# Minibinder mutations against a clostridial transcriptional repressor

A helical arginine stood out at the binding site on this transcriptional repressor from Clostridia, held between aromatic rings and a glutamate of the 73-residue starting minibinder. All structures and effects described here were computed from predicted models of the interface, and none was measured.

Target sequence: MEVRNTIQKQTILQAVEALANHPTAEQVYARVVHTLPNISRATVYRNLSSMADRGLLQRIEVPGSADHYDCTLASHHHIHCVRCGMLADVWADIPLDGIDQQAAQHTDFRVLGHKLVFSGICPACKAQEN

Starting binder: SRDLLEAIARNIGLIRIVAGDEVFLLLSFNGRPELWKEPYDPDADDDDDEFDEYVPIPPGVTTLEALEAWLAR

Predicted structure:
Amino acid sequence: MEVRNTIQKQTILQAVEALANHPTAEQVYARVVHTLPNISRATVYRNLSSMADRGLLQRIEVPGSADHYDCTLASHHHIHCVRCGMLADVWADIPLDGIDQQAAQHTDFRVLGHKLVFSGICPACKAQEN
Amino acid sequence: SRDLLEAIARNIGLIRIVAGDEVFLLLSFNGRPELWKEPYDPDADDDDDEFDEYVPIPPGVTTLEALEAWLAR
Repeated sequence: MEVRNTIQKQTILQAVEALANHPTAEQVYARVVHTLPNISRATVYRNLSSMADRGLLQRIEVPGSADHYDCTLASHHHIHCVRCGMLADVWADIPLDGIDQQAAQHTDFRVLGHKLVFSGICPACKAQEN
Repeated sequence: SRDLLEAIARNIGLIRIVAGDEVFLLLSFNGRPELWKEPYDPDADDDDDEFDEYVPIPPGVTTLEALEAWLAR
């Protein structure tokens, strides 16, 4: 039983790493079920959420879409195409120091942080513009 | 149903529903809502894991509010 739980978590993490293109939970399940055919969808979804909450994965919140997961923990950002939904990395060192404190000057809320995902048009969709 | 799928999407793809001592997971797969019951074992330690149980959603339950009410029965 304990060895099976370790295998499940390792297989899920390895699937995120192997997919490498910011997989959704559904995509991770499709990969994992090949190795662990009896795993439930709920188990995969719960483990991804838990790993992200514990900082073993990065959760990428995309407006109007399912969450994506990234095993790369180095500081970077993401951009999604509003036409086709693809995600790409933004490896720029964007200075965000103090933006929470600036926001705090304009609200009565206690500011706890922020989330950042850029929106744009990917090169393929840009090339198809009429 | 579309109402359940919209609720799931607005809650980052996974909704945890507590009904009494039971915990349920509402998720989307292949464009359909799915409900799963988390195993409950008060004697389990952190390394114990039981498979979640699939719970069919009744056809007339189409909103999150209706689902929560149904689970509370």

That arginine, Arg41, shared its helix with target Ala42, Thr43, Tyr45 and Arg46, and the binder laid its second and third strands against them. Each step mutated the working design, meaning the best variant up to that point.

## Step 1: p.Glu34Tyr and p.Asp52Ala

Binder Glu34, on the third strand, formed a salt bridge with target Arg41, while loop residue Asp52 paired with target Arg46 and touched Ala42. Replacing both was predicted to impair binding. No reliable pose emerged. Lost charge pairing is a likely cause, though neither mutation can be blamed alone.

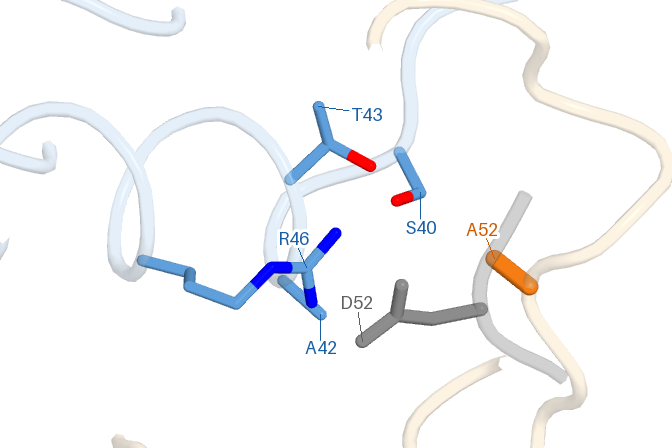
The p.Asp52Ala site overlaid on the earlier pose, with the old side chain gray, the new one orange, and target Ser40, Ala42, Thr43 and Arg46 blue. Here and below, any dashes link polar atoms that lie close in one sampled model; some don't hold up in repeat predictions, and the text doesn't count them.

## Step 2: p.Ser28Lys

Ser28, on the binder's second strand, hydrogen-bonded to target Tyr45 through its backbone. Lysine here was predicted to destabilize the complex. The binder could not be placed with confidence, and since lysine can make the same backbone bond, the contacts offer no explanation.

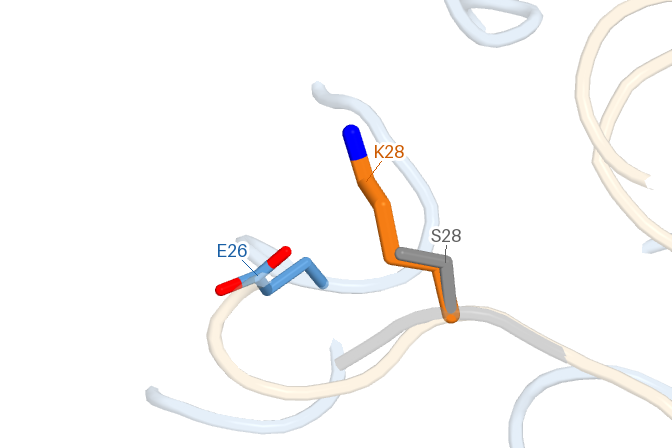
The p.Ser28Lys site near target Glu26, overlaid on the earlier pose.

## Step 3: p.Phe29Leu and p.Glu38Gln

Binder Phe29, on the second strand, rested against target Glu26, Tyr29 and Arg41, whereas loop residue Glu38 only grazed target Arg46. Together the mutations were predicted to impair binding. The new pose was uncertain. Losing the broad aromatic face, the negative charge near Arg46, or both may have mattered.

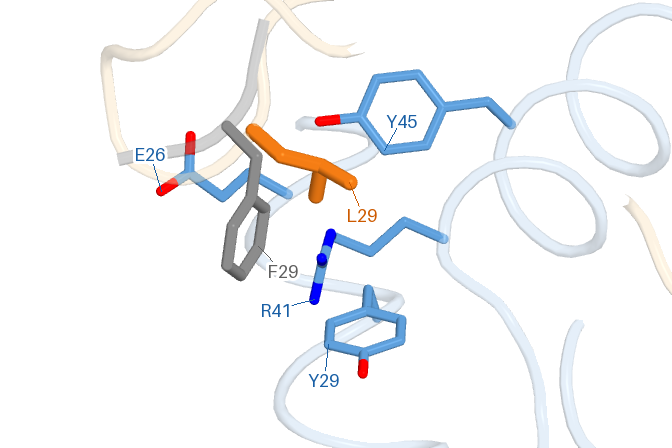
The p.Phe29Leu site among target Glu26, Tyr29, Arg41 and Tyr45, overlaid on the earlier pose.

## Step 4: p.Leu27Arg

From the same binder strand, Leu27 lay against target Ala42 and Tyr45. The prediction for arginine was a less stable complex. No dependable pose was found, but a positive charge probably suited this nonpolar patch poorly, especially with target Arg41 and Arg46 nearby.

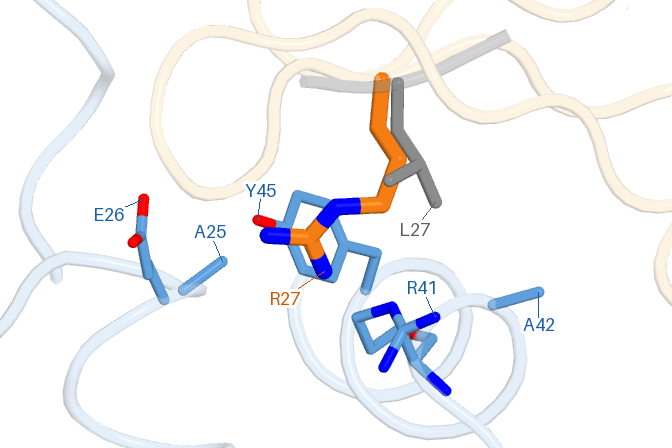
The p.Leu27Arg site with target Glu26, Arg41, Ala42 and Tyr45, overlaid on the earlier pose.

## Step 5: p.Asp45Asn

Asp45 sat in an acidic binder loop without lasting target contact. Asparagine left predicted binding about the same, so the starting sequence remained the working design. This charge seemed dispensable, although the variant's pose was uncertain.

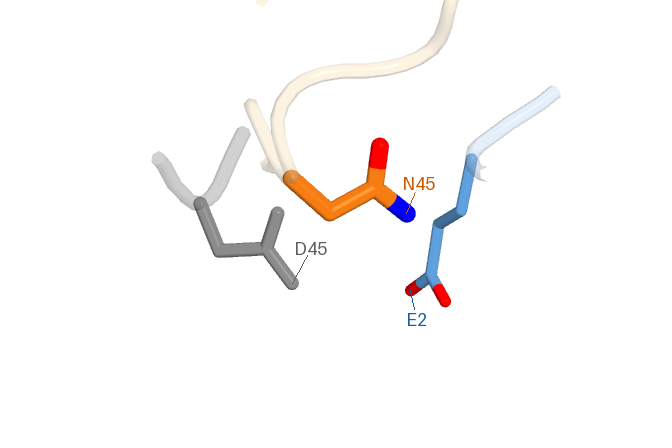
The p.Asp45Asn site and target Glu2, overlaid on the earlier pose.

## Step 6: p.Tyr54Gln

Binder Tyr54, also in a loop, had no consistent partner on the target. Glutamine was predicted to improve binding and entered the working design. It only brushed target Arg41, too lightly to explain the gain, so the effect may have been indirect, through the shape of the loop.

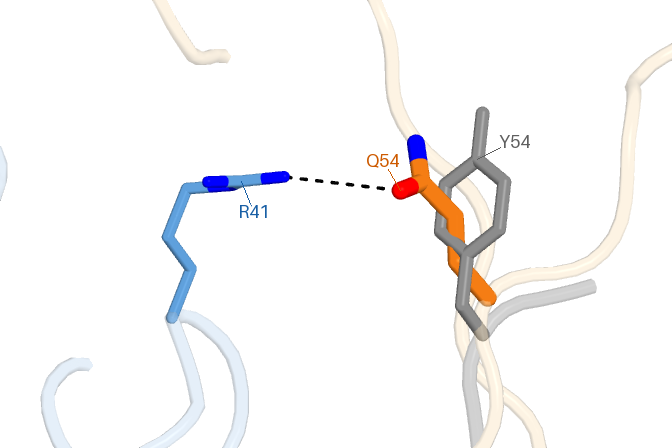
The p.Tyr54Gln site beside target Arg41.

## Step 7: p.Ser28Lys and p.Phe51Glu

Binder Ser28 still made its backbone bond to target Tyr45. Loop residue Phe51, which had touched target Arg4 at the start, no longer held a steady contact. The paired mutations were predicted to stabilize the complex, and both were carried forward.

Lys28 kept the backbone bond. Glu51 formed a salt bridge with target Arg4 and hydrogen bonds with Gln8, Ser40 and Thr43. Elsewhere, the backbone of binder Asp48 bonded to Arg4, while binder Asp52 lost a hydrogen bond to Thr43. A carboxylate suits such a cluster of donors, but this step alone could not divide the credit.

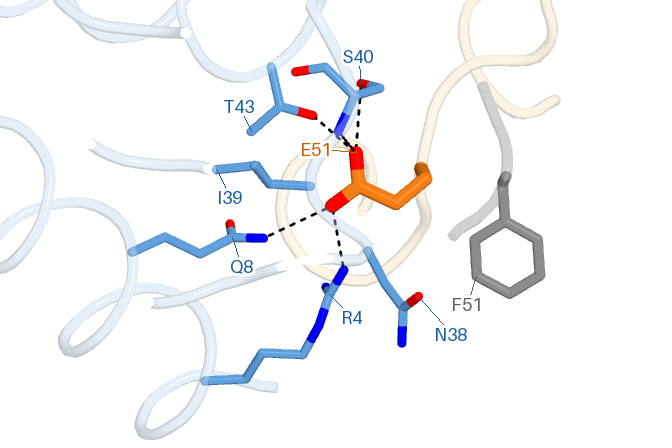
The p.Phe51Glu site with target Arg4, Gln8, Ser40 and Thr43.

## Step 8: p.Phe29Arg

The ring of binder Phe29 lay among target Glu26, Tyr29 and Arg41. Arginine in its place was predicted to impair binding severely. No credible pose remained. Any attraction to Glu26 was probably outweighed by lost ring packing and repulsion from Arg41.

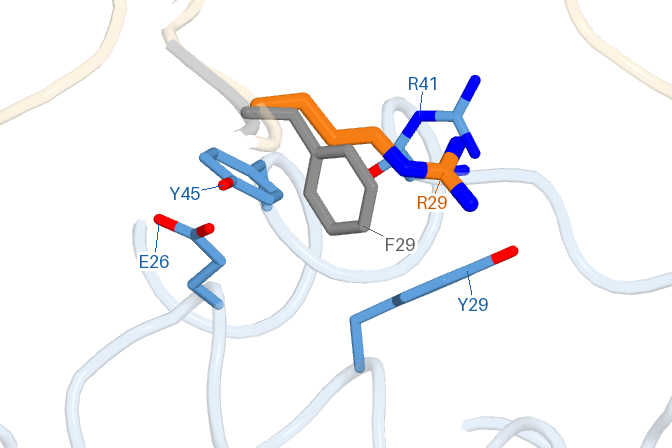
The p.Phe29Arg site among target Glu26, Tyr29, Arg41 and Tyr45, overlaid on the earlier pose.

## Step 9: p.Ile12Gly and p.Leu14Pro

In a binder loop, Ile12 leaned on target Arg59 and Leu14 on target Tyr45. This combination was predicted to destabilize the complex greatly. Its pose was unresolved. Glycine removes a side chain and proline constrains the backbone, so either could have disturbed the loop's fit.

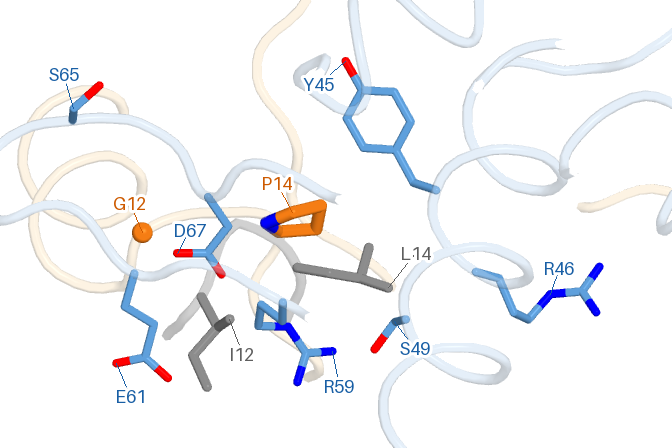
The p.Ile12Gly and p.Leu14Pro sites with target Tyr45, Arg59, Glu61 and Asp67.

## Step 10: p.Gln54Trp

Binder Gln54 made only glancing contact with target Arg41. With tryptophan, predicted binding was sharply impaired. The variant had no trustworthy pose, but since tyrosine had also fared worse than glutamine, this loop position may accommodate large rings poorly.

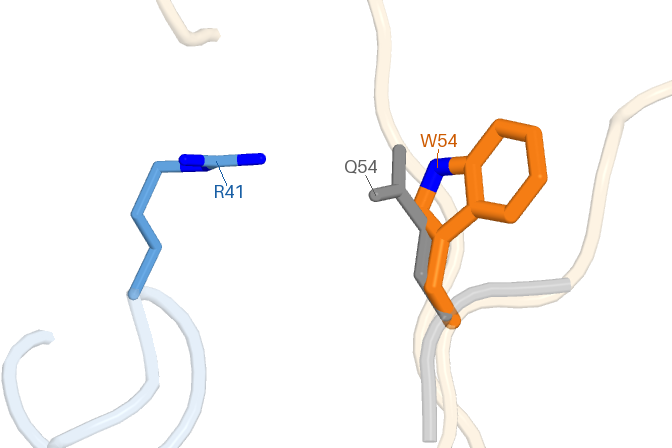
The p.Gln54Trp site beside target Arg41.

## Step 11: p.Glu51Phe

Binder Glu51 engaged target Arg4, Gln8, Ser40 and Thr43. Restoring phenylalanine was predicted to destabilize the complex. The ring found no steady partner, and binder Asp48 lost its backbone bond to Arg4, although Asp52 regained its bond to Thr43. Because Lys28 stayed in place, this comparison isolated a benefit of Glu51, most likely from its polar network.

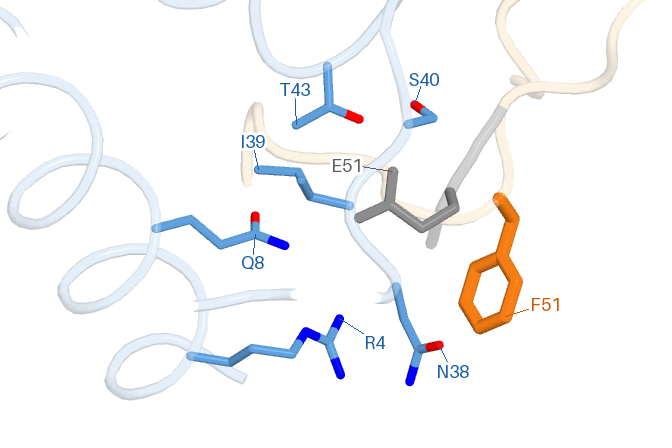
The p.Glu51Phe site with target Arg4, Gln8, Ser40 and Thr43.

## Step 12: p.Trp36Tyr and p.Glu51Gln

Trp36, on the binder's third strand, covered target Ser40, Arg41 and Ala42, while binder Glu51 held its salt bridge to Arg4 and its hydrogen bonds. Changing both was predicted to impair binding heavily.

The pose shifted. Tyr36 hydrogen-bonded to target Arg41 and touched Ala42, and Gln51 bonded to Thr43 and the Ser40 backbone. Binder Asp52 also gained a bond to Thr43, while Asp48 released Arg4. The new bonds apparently could not make up for a smaller ring and a missing salt bridge, whose separate costs remained unknown.

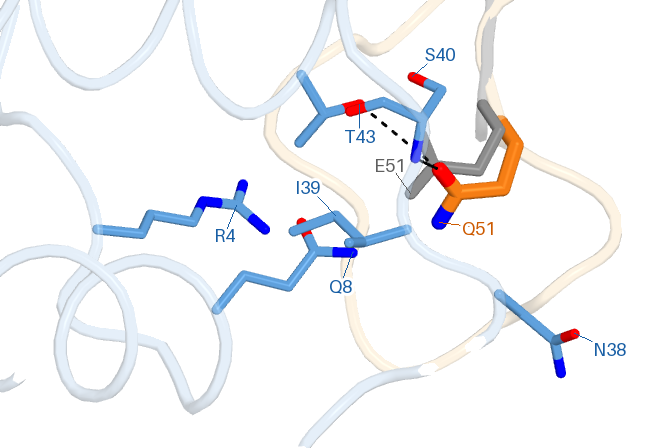
The p.Glu51Gln site with target Arg4, Gln8, Ser40 and Thr43.

## Step 13: p.Gln54Asp

Binder Gln54, at the fringe of target Arg41, was exchanged for aspartate. A large destabilization of the complex was predicted. No reliable pose showed why. An acid might be expected to attract Arg41, but it also added charge to an already acidic stretch of the binder and may have distorted it.

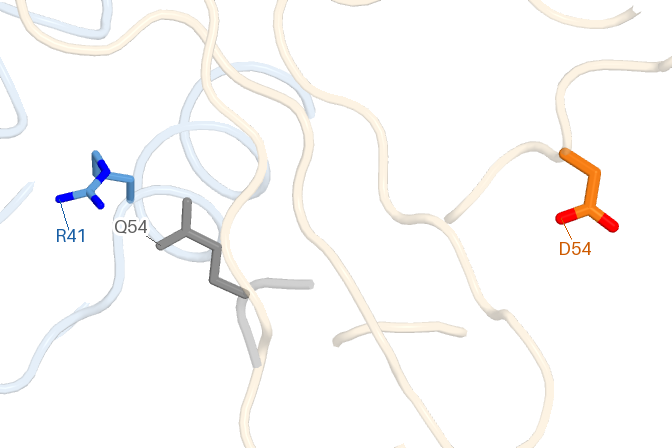
The p.Gln54Asp site beside target Arg41, overlaid on the earlier pose.

## Step 14: p.Leu14Glu and p.Asp52Tyr

Binder Leu14 contacted target Tyr45, and binder Asp52 touched Ala42 while pairing with Arg46. These mutations were predicted to impair binding greatly. The binder's placement became uncertain. A charge at a hydrophobic contact and a bulky ring in place of a salt bridge were both plausible causes.

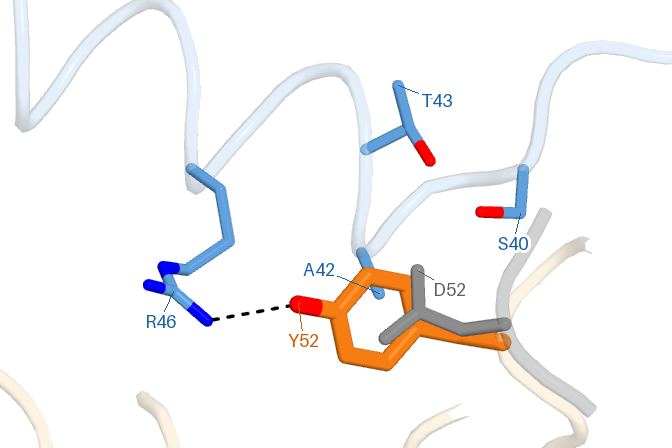
The p.Asp52Tyr site with target Ser40, Ala42, Thr43 and Arg46.

## Step 15: p.Ile12His

Binder Ile12 rested against target Arg59. Histidine was predicted to improve binding substantially and joined the working design. It lay against target Arg59 and Glu61 and hydrogen-bonded to Asp67, while binder Leu27 lost contact with Ala42. The compact polar ring probably suited this charged patch because it could both pack and form a hydrogen bond, which isoleucine's side chain cannot.

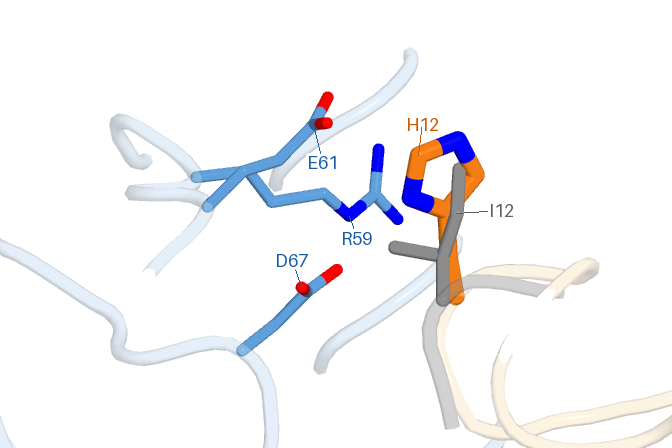
The p.Ile12His site with target Arg59, Glu61 and Asp67.

## Step 16: p.His12Tyr

Binder His12 spanned target Arg59, Glu61 and Asp67. Tyrosine was predicted to destabilize the complex markedly. It touched Glu61 and Asp67 but lost Arg59, and its hydrogen bond to Asp67 ran between backbones. The site therefore seemed to favor histidine's size and bonding geometry over aromatic character alone.

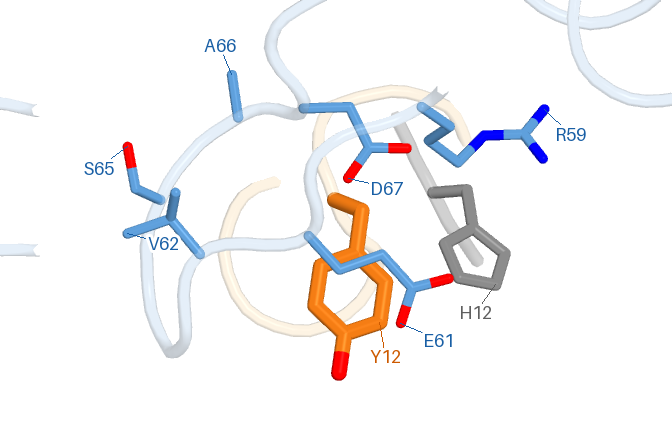
The p.His12Tyr site with target Arg59, Glu61, Ser65 and Asp67.

## Step 17: p.Lys28Pro

Binder Lys28 reached target Tyr45 through a backbone hydrogen bond. Predicted binding was essentially unchanged with proline, and the working design kept lysine. Pro28 preserved the bond and also packed against Tyr45, while binder Leu27 gained contact with target Arg41 and Ala42. Proline lacks an amide hydrogen, so the bond presumably used the carbonyl oxygen, which every residue supplies.

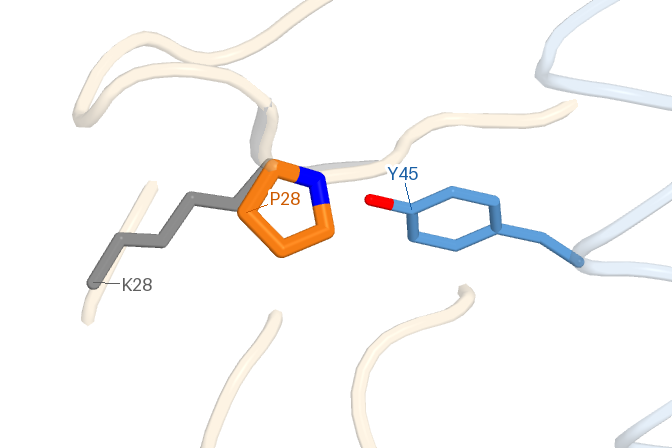
The p.Lys28Pro site beside target Tyr45.

## Step 18: p.Phe29Val and p.Asp52Leu

Binder Phe29 sat against target Glu26, Tyr29 and Arg41. Binder Asp52 touched Ala42, bonded to Thr43 and paired with Arg46. The double mutation was predicted to impair binding severely. No convincing pose was obtained. Valine probably could not fill the ring's space, and leucine cannot make aspartate's polar bonds, but their effects were not separated.

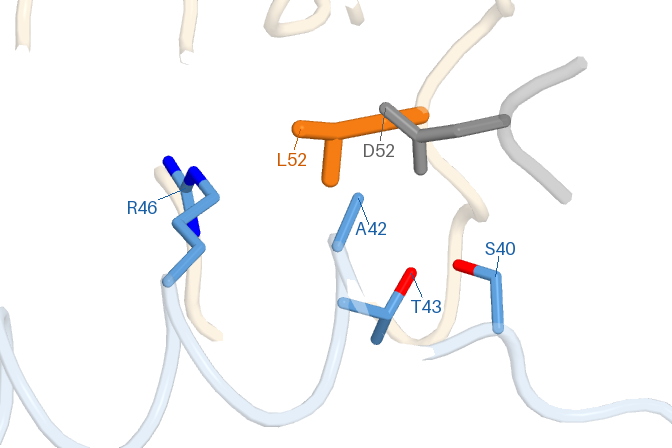
The p.Asp52Leu site with target Ser40, Ala42, Thr43 and Arg46.

## Step 19: p.Leu27Phe and p.Glu51Tyr

Binder Leu27 touched target Tyr45, while binder Glu51 bonded to Arg4, Gln8, Ser40 and Thr43 and lay against Ile39. With both made aromatic, the complex was predicted to be far less stable.

Phe27 spread across target Arg41, Ala42 and Tyr45, but Tyr51 made no lasting contact. Binder Asp47 now touched target Asn5 and paired with Lys9, and binder Asp49 bonded to Gln8. Loss of the Glu51 network is a likely contributor, given step 11, although Phe27 may also have carried a cost.

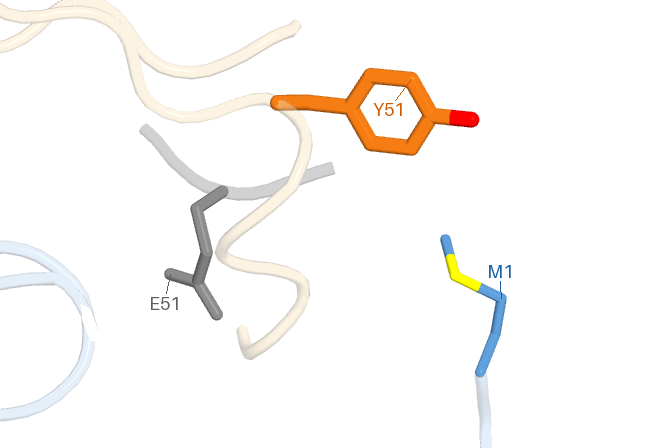
The p.Glu51Tyr site and target Met1, with the old binder overlaid on the new pose.

## The design with p.Ile12His, p.Ser28Lys, p.Phe51Glu and p.Tyr54Gln

The working design from step 15 was the best overall. It was predicted to bind far better than the starting binder, and its interface was modelled with confidence.

Final binder: SRDLLEAIARNHGLIRIVAGDEVFLLLKFNGRPELWKEPYDPDADDDDDEEDEQVPIPPGVTTLEALEAWLAR

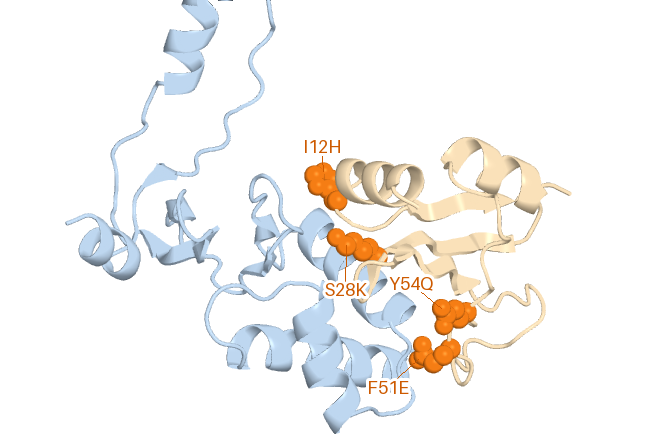
The whole final complex, with the target pale blue, the binder pale orange and the side chains that differ from the start as orange spheres.

## What the predictions favored against this target

The predictions favored polar side chains matched to the target's charged patches. Binder position 51 did best with glutamate, facing target Arg4, Gln8, Ser40 and Thr43, and position 12 with histidine, facing target Arg59, Glu61 and Asp67. Binder Glu34 paired with target Arg41, and Glu38 and Asp52 with Arg46, although these acids were never mutated singly.

Against the target helix, the favored surface was hydrophobic: binder Phe29 and Trp36 around Arg41, Leu14 and Leu27 on Tyr45, and the untested Leu25 on Ala42 and Arg46. Binder position 28 contributed mainly its backbone, with no demonstrated benefit from lysine itself. Position 54 preferred glutamine despite scant contact.

Single mutations argued against arginine at binder positions 27 and 29, tyrosine at 12, phenylalanine at 51, and large rings or aspartate at 54. Paired mutations suggested, less firmly, avoiding smaller side chains at 29 and 36, proline or glutamate at 14, and removal of the acids facing the target's arginines.